Student: The binder covers a surface of flavodoxin made of aromatic and acidic loops, with helices at its edges.

The target sequence is METNVLVAYFSCTNVTRKVVADLAAITKGDLFAITPQDAYTKEDLDWQNKNSRTSKEKEDPSFRPAIANSVAHMEKYDTIYLGFPIWWYKAPNIILTFLESYDFSGKTIIPFCTSGESDFGSTVSLLKKVCSETAVWKTGRVCNGHPSRELLTRWVHKL

The starting minibinder is QDFFSRGPGPPETDEERASVIINRAANEAEQGMSNEDAVALAFELFLRYGNFPAEDVERVFERSVQYYPFIPDVDEFKRLFREELRRRQ

Here is the predicted structure of the unmutated complex.
């Protein structure tokens, strides 16, 4: 059976995978792991080091990390769950790469963050700017606390 | 070195600091703390770690309730928070 739901996510941790797998089961959606062309190492993720890769990417908001894979038939999906960690109170730049890679006109986009110490902040406003104005953005959910499948099901059913 | 240095990048605004506090309480609710206790924890953390303008806390809280299920009534939370701030003087 063909689905019209995509669960697309970027993650550097195993915990994100559990939330994403549960969402795919709940929605019966296809999974897509947004895979950076250059994988992030532990040294890259050290935000206390001003010279780390993620610290440098934070300082250049126009930088677009390359993605190694692609969604084969984006046109068939009308609903996109978009998952990412919160880095410096926003989405990582690779999420902008993903959003700029496809036409999201008329699609529903549902953001969820999977790790971090804060909510989305101004992330959704920034992400909307790189998409068609006809894309419909739902409120989304903060999943930093690793909600159970039951809690995720309640959220999905309220959308 | 402290409560605000655990995540990626230190908060630079009171709005960001309030967001960290609310997220910390929400994580406890997701792990089994009752919603009532998680709201009380959020109050305690605001009182302990901030002398935030009440409007910054309330703005972040109103934004946060849409993303987190542990806060059942935004207006009730705001009223209780302002009352608690007055008690501290």
């Amino acid at each position: 059976m063909e689905t019209n739901v995509l669960v697309a996510y970027f993650s550097c941790t195993n915990v994100t995978r559990k939330v994403v797998a549960d969402l795919a089961a709940i929605t019966k959606g296809d999974l897509f792991a947004i895979t950076p062309q250059d994988a992030y190492t532990k040294e890259d993720l050290d935000w206390q080091n001003k010279n780390s890769r993620t610290s440098k990417e934070k300082e250049d908001p126009s930088f677009r990390p390359a993605i190694a894979n692609s969604v084969a038939h984006m046109e068939k999906y009308d609903t996109i769950y978009l998952g990412f960690p919160i880095w410096w109170y926003k989405a990582p730049n690779i999420i902008l790469t993903f959003l700029e890679s496809y036409d999201f006109s008329g699609k529903t986009i549902i953001p969820f963050c999977t790790s971090g110490e804060s909510d989305f902040g101004s992330t959704v406003s920034l992400l909307k700017k790189v998409c068609s104005e006809t894309a419909v953005w739902k409120t989304g959910r903060v999943c930093n606390g690793h909600p159970s499948r039951e809690l995720l099901t309640r959220w999905v059913h309220k959308l | 070195q402290d409560f605000f240095s655990r995540g990626p990048g230190p908060p630079e605004t009171d709005e960001e600091r309030a967001s960290v506090i609310i997220n910390r309480a929400a994580n406890e609710a997701e792990q089994g703390m009752s919603n009532e206790d998680a709201v009380a924890l959020a109050f305690e953390l605001f009182l302990r770690y901030g002398n935030f303008p009440a409007e910054d806390v309330e703005r972040v809280f109103e934004r946060s309730v849409q993303y987190y299920p542990f806060i059942p009534d935004v207006d009730e939370f705001k009223r209780l928070f302002r009352e608690e701030l007055r008690r501290r003087q």

Tutor: Its early loop meets target W47, W87, W88 and Y89, while its second and fourth helices cover the loops around target D119 and V142. Every structure and binding change here is computed, not measured.

Student: What comes of P to K at position 8, E to H at 16, V to Y at 20 and N to L at 23?

Tutor: This design is predicted to bind far more weakly. It has no reliable pose, so the cause is uncertain, but leucine cannot reproduce the side-chain hydrogen bonds from binder N23 to target N144 and the E117 backbone.

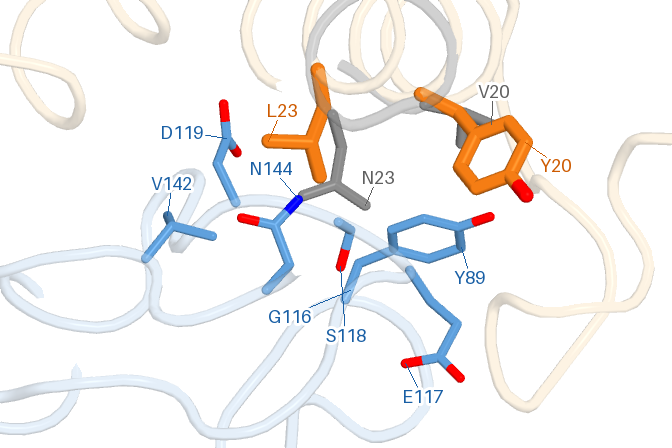
N to L at position 23 and V to Y at 20, with old side chains gray, new ones orange, and target residues including Y89, E117 and N144 blue. Here and below, any dashes link polar atoms that lie close in one sampled model; the discussion ignores those that don't recur across predictions.

Student: And E to Y at position 30, Q to S at 31 and Y to M at 68?

Tutor: These are expected to hurt. The binder loses E30's salt bridge to target R141, Q31's hydrogen bond to the target G145 backbone, and Y68's packing. M68's new backbone bond to target R141 apparently cannot compensate.

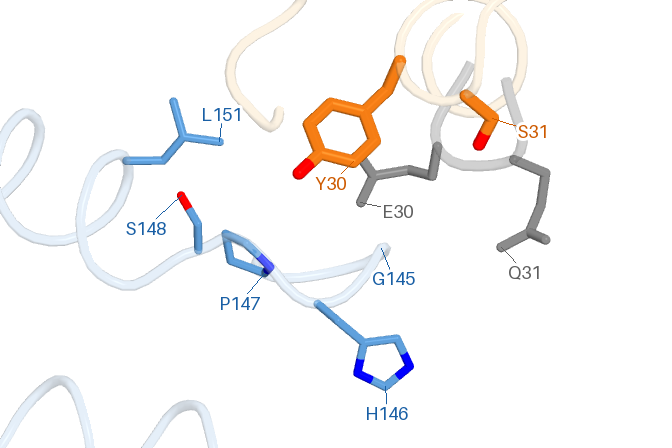
E to Y at position 30 and Q to S at 31 near target G145 and P147, with the old binder overlaid on the new pose.

Student: What about E to N at position 30 with Q to D at 31?

Tutor: That underperforms badly in silico, with no dependable placement. Neutral asparagine cannot form the salt bridge to target R141, and aspartate lacks glutamine's hydrogen-bond donor for the target G145 backbone. Either could matter.

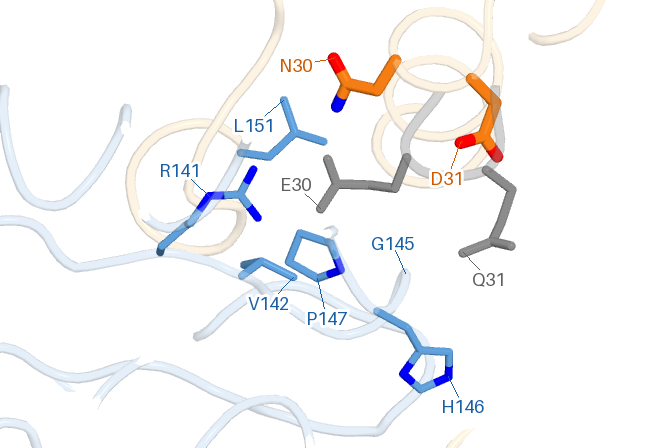
E to N at position 30 and Q to D at 31 near target R141 and G145, overlaid on the earlier pose.

Student: N to F at position 23, E to I at 30 and R to S at 63?

Tutor: Predicted binding is much weaker, and the pose is unresolved. The replaced side chains supplied hydrogen bonds, plus salt bridges to target R141 and D119, so these polar partners may be left unsatisfied.

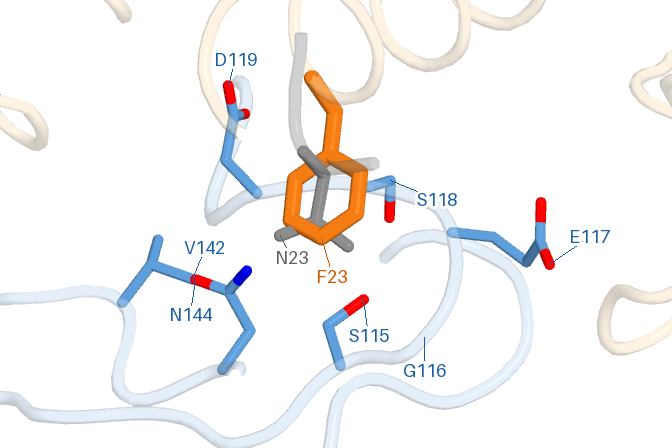
N to F at position 23 beside target E117, S118 and N144.

Student: How about E to Q at position 16, V to I at 20 and Y to W at 67?

Tutor: This outperforms the start in silico and becomes the parent sequence. Binder Q16 and I20 still rest against target Y89. In the fourth helix, W67 keeps tyrosine's contacts, adds packing against target D119 and hydrogen-bonds to the T139 backbone. Its larger ring plausibly contributes, though the edits are not separated.

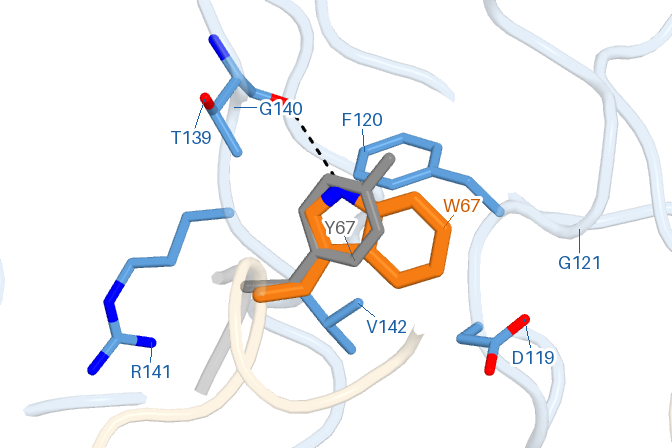
Y to W at position 67 among target D119, F120, T139 and V142.

Student: From there, S to K at position 19, R to H at 24 and P to Q at 69?

Tutor: They are expected to hurt greatly, and no trustworthy pose emerges. Lysine may be too long for binder S19's hydrogen-bonding site at target D119, while mostly neutral histidine is a poor substitute in R24's salt bridge to target E117.

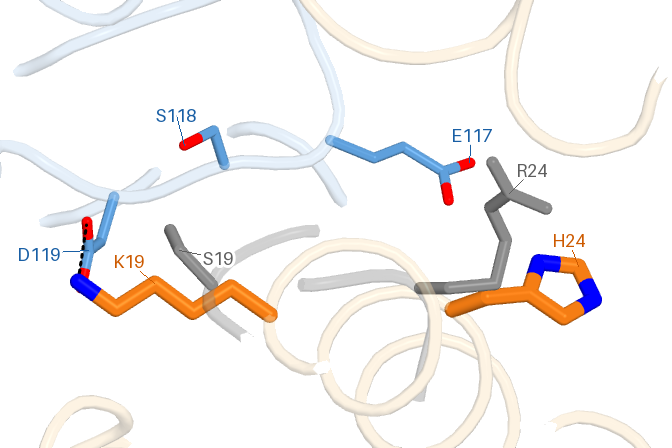
S to K at position 19 and R to H at 24 beside target E117 and D119.

Student: What do P to F at position 8 and Q to R at 31 do?

Tutor: Predicted binding is essentially unchanged, so the parent sequence stays. In the binder's loop, F8 trades several of proline's contacts for packing on target L45, W47, T54 and W88. Position 31 loses its bond to target G145, so gains and losses may cancel.

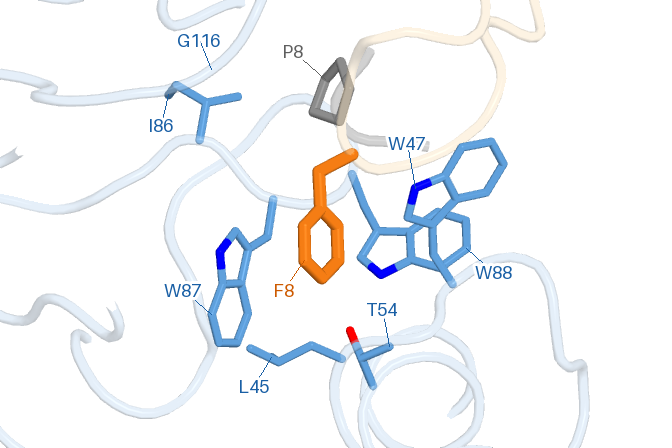
P to F at position 8 among target L45, W47, W87 and W88.

Student: P to M at position 11, I to R at 20 and N to T at 27?

Tutor: The design underperforms severely in silico and cannot be placed reliably. Perhaps charged arginine suits target Y89 less than isoleucine does, or threonine cannot reach the target G145 backbone as asparagine does.

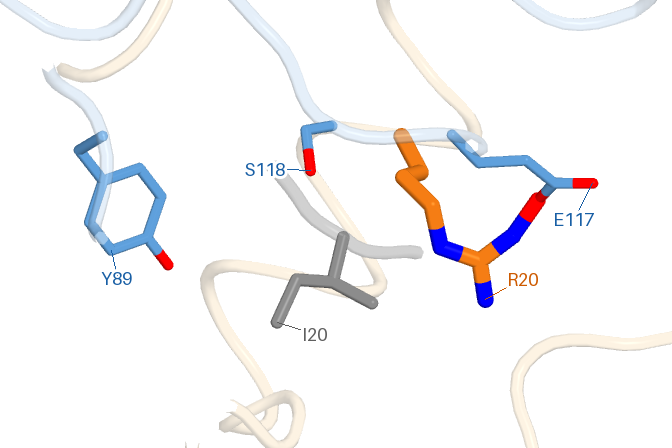
I to R at position 20 near target Y89 and E117.

Student: And G to P at position 7 with A to L at 26?

Tutor: That is predicted to bind far more weakly. Proline, which has no backbone NH, replaces binder G7's hydrogen bond to target W47 with packing. Binder L26 makes no lasting contact, but nearby N23 loses its hold on target E117, S118 and N144, suggesting a disturbed fit.

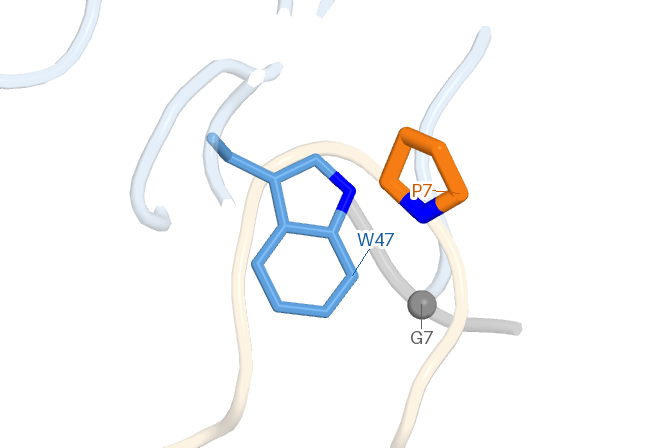
G to P at position 7 beside target W47, with the old binder overlaid on the new pose.

Student: R to Q at position 6 and Q to M at 16?

Tutor: The pair is expected to hurt. Binder R6 only grazed target W47 and E117, and M16 still meets target Y89. Binder P10 loses target W88, but the contacts offer little explanation.

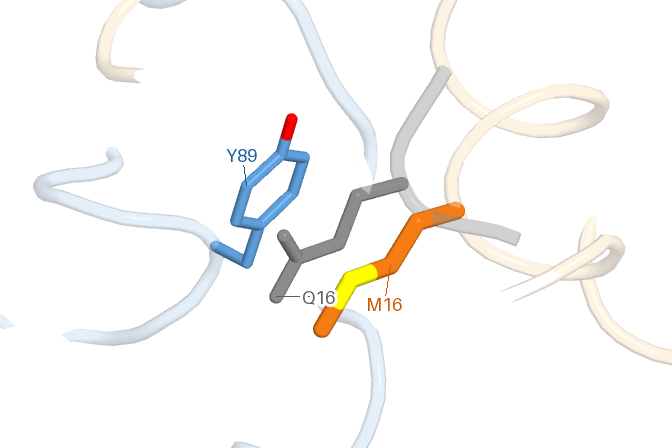
Q to M at position 16 beside target Y89.

Student: Suppose Q to M at position 16 comes with P to F at 11 instead?

Tutor: It also underperforms in silico. Binder F11 reaches target W88, but P8 and G9 lose their backbone bonds to target W88 and Y89. Proline may help shape this loop, although the shared methionine could also be responsible.

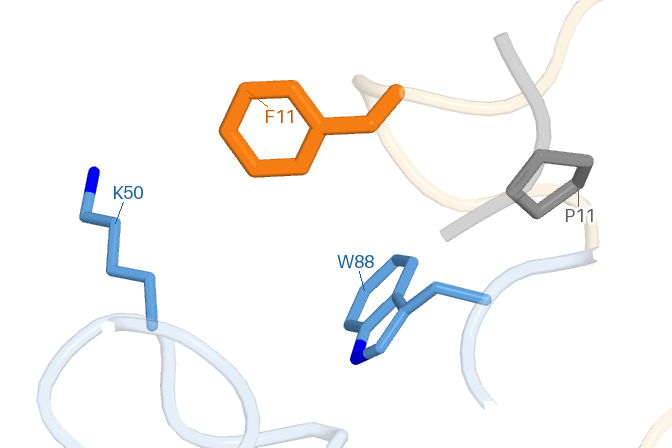
P to F at position 11 near target K50 and W88, with the old binder overlaid on the new pose.

Student: What of G to Y at position 7, S to A at 19, N to A at 27 and Q to D at 66?

Tutor: Much weaker binding is predicted. Binder Y7 finds target G116 and E117, but the loop's backbone bonds to target W47 and W88 disappear. The alanines forfeit hydrogen bonds to target D119 and G145, and position 66 leaves target T139. The new packing seems too little to compensate.

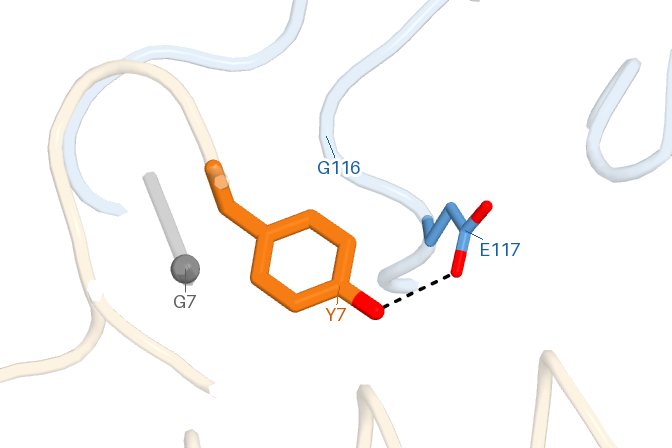
G to Y at position 7 beside target G116 and E117.

Student: P to F at position 8, Q to R at 31, L to Q at 47 and F to I at 70?

Tutor: This design is predicted to bind more tightly and becomes the parent sequence. The first two edits were neutral together, which points to the added pair. Binder Q47 has no stable target contact, whereas I70, unlike phenylalanine, settles against target L151, R154, W155 and K158. A compact hydrophobic side chain probably fits that helix better.

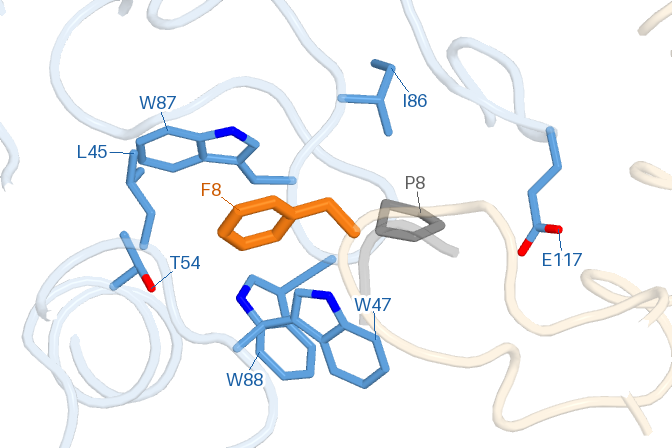
P to F at position 8 against target W47, T54, W87 and W88.

Student: Then G to Y at position 7, P to V at 11 and I to E at 70?

Tutor: These are expected to hurt, even though binder E70 forms salt bridges with target R154 and K158. Stripping water from a charge beside target L151 and W155 may be costly, but the altered early loop, with Y7 against target Y89, could also be the cause.

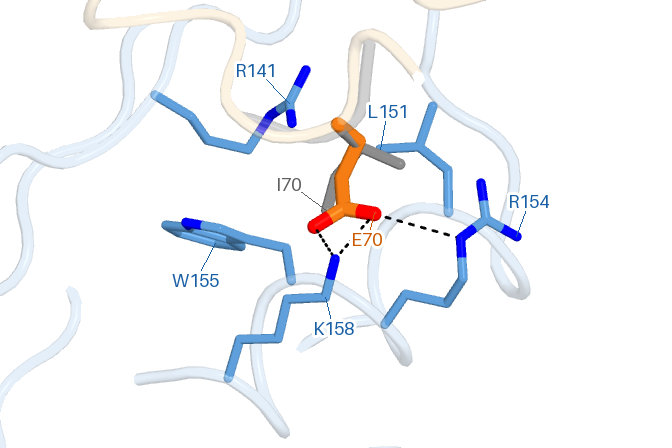
I to E at position 70 among target L151, R154, W155 and K158.

Student: F to W at position 8, P to F at 10 and E to W at 12?

Tutor: That underperforms by a wide margin in silico. Binder W8 loses all of phenylalanine's contacts, including the backbone bond to target W88. Binder F10 touches target W47 and W88, but W12 finds no partner. Together, the rings may be too bulky.

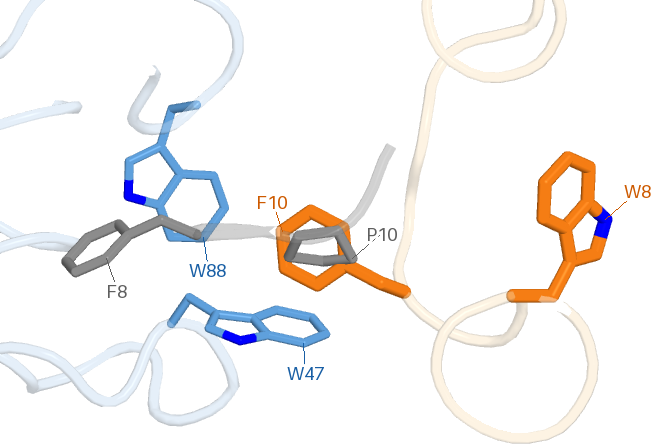
F to W at position 8 and P to F at 10 near target W47 and W88, with the old binder overlaid on the new pose.

Student: What about reverting F to P at position 8, Q to E at 16 and W to Y at 67?

Tutor: The reversions are expected to hurt a great deal. Position 8 gives up packing on target L45, T54 and W88, and position 67 loses target G121 and the T139 backbone bond. This suggests the larger rings matter, without isolating either.

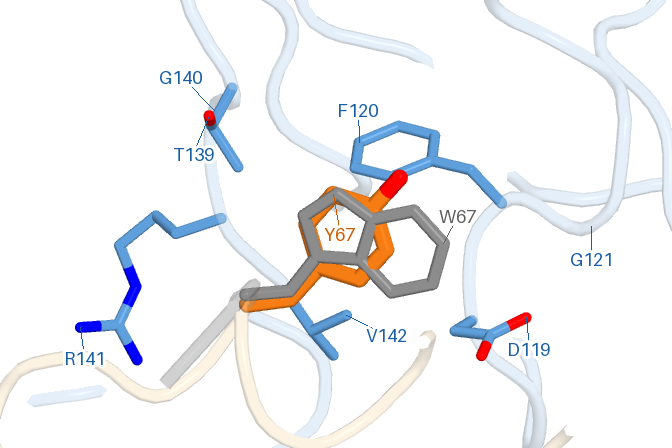
W to Y at position 67 near target G121, T139 and V142.

Student: F to R at position 8, Q to T at 16, R to M at 63 and Y to M at 68?

Tutor: Predicted binding drops sharply, with no credible pose to inspect. Losing binder F8's ring among the target's tryptophans and Y68's against target V142 is one possible reason.

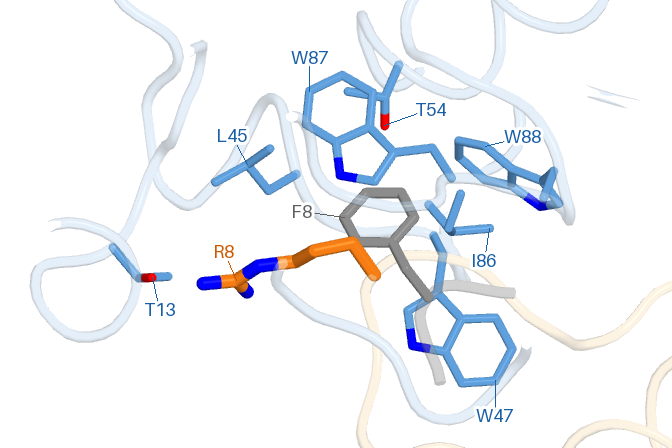
F to R at position 8 among target W47, W87 and W88.

Student: And N to S at position 23 with D to V at 56?

Tutor: These are expected to help, and both are kept. Binder S23 retains asparagine's hydrogen bond and packing at target D119, while V56 makes no persistent contact. Elsewhere, binder F3 gains target E117, E12 pairs with target K58, and S19 bonds to target D119 as S64 lets go. The smaller serine may let the helix settle differently, but either edit could be responsible.

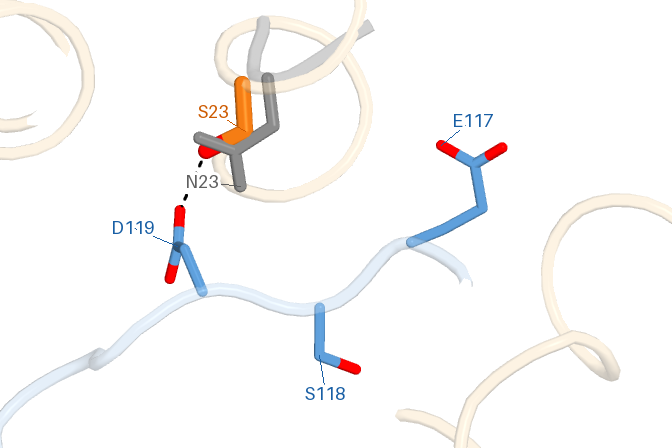
N to S at position 23 beside target E117, S118 and D119.

Student: Which design comes out best overall?

Tutor: That last one, which far outperforms the start in silico: QDFFSRGFGPPETDEQRASIIISRAANEAERGMSNEDAVALAFELFQRYGNFPAEVVERVFERSVQWYPIIPDVDEFKRLFREELRRRQ

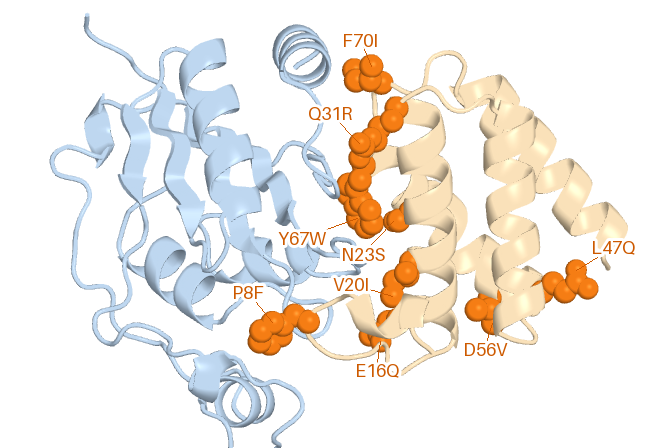
The final complex, with the target pale blue, the binder pale orange and side chains changed from the start as orange spheres.

Student: So what does this target want from a binder?

Tutor: The predictions favor well-fitted hydrophobic side chains: F8 among the target's tryptophans, I20 on target Y89, W67 over target F120 and V142, and I70 against target L151 and W155.

Between these, they favor small hydrogen-bonding residues at binder positions 19 and 23 for target D119, and donors at 27 and 31 for the target backbone at N144 and G145. Charges are complementary: binder R6 and R24 face target E117, E30 faces target R141, and E12 faces target K58.

They disfavor designs that strip away those polar partners, crowd the early loop or break its backbone bond to target W88, or put charge at positions 8, 20 or 70. Because the edits come in groups, each single-position preference remains an inference.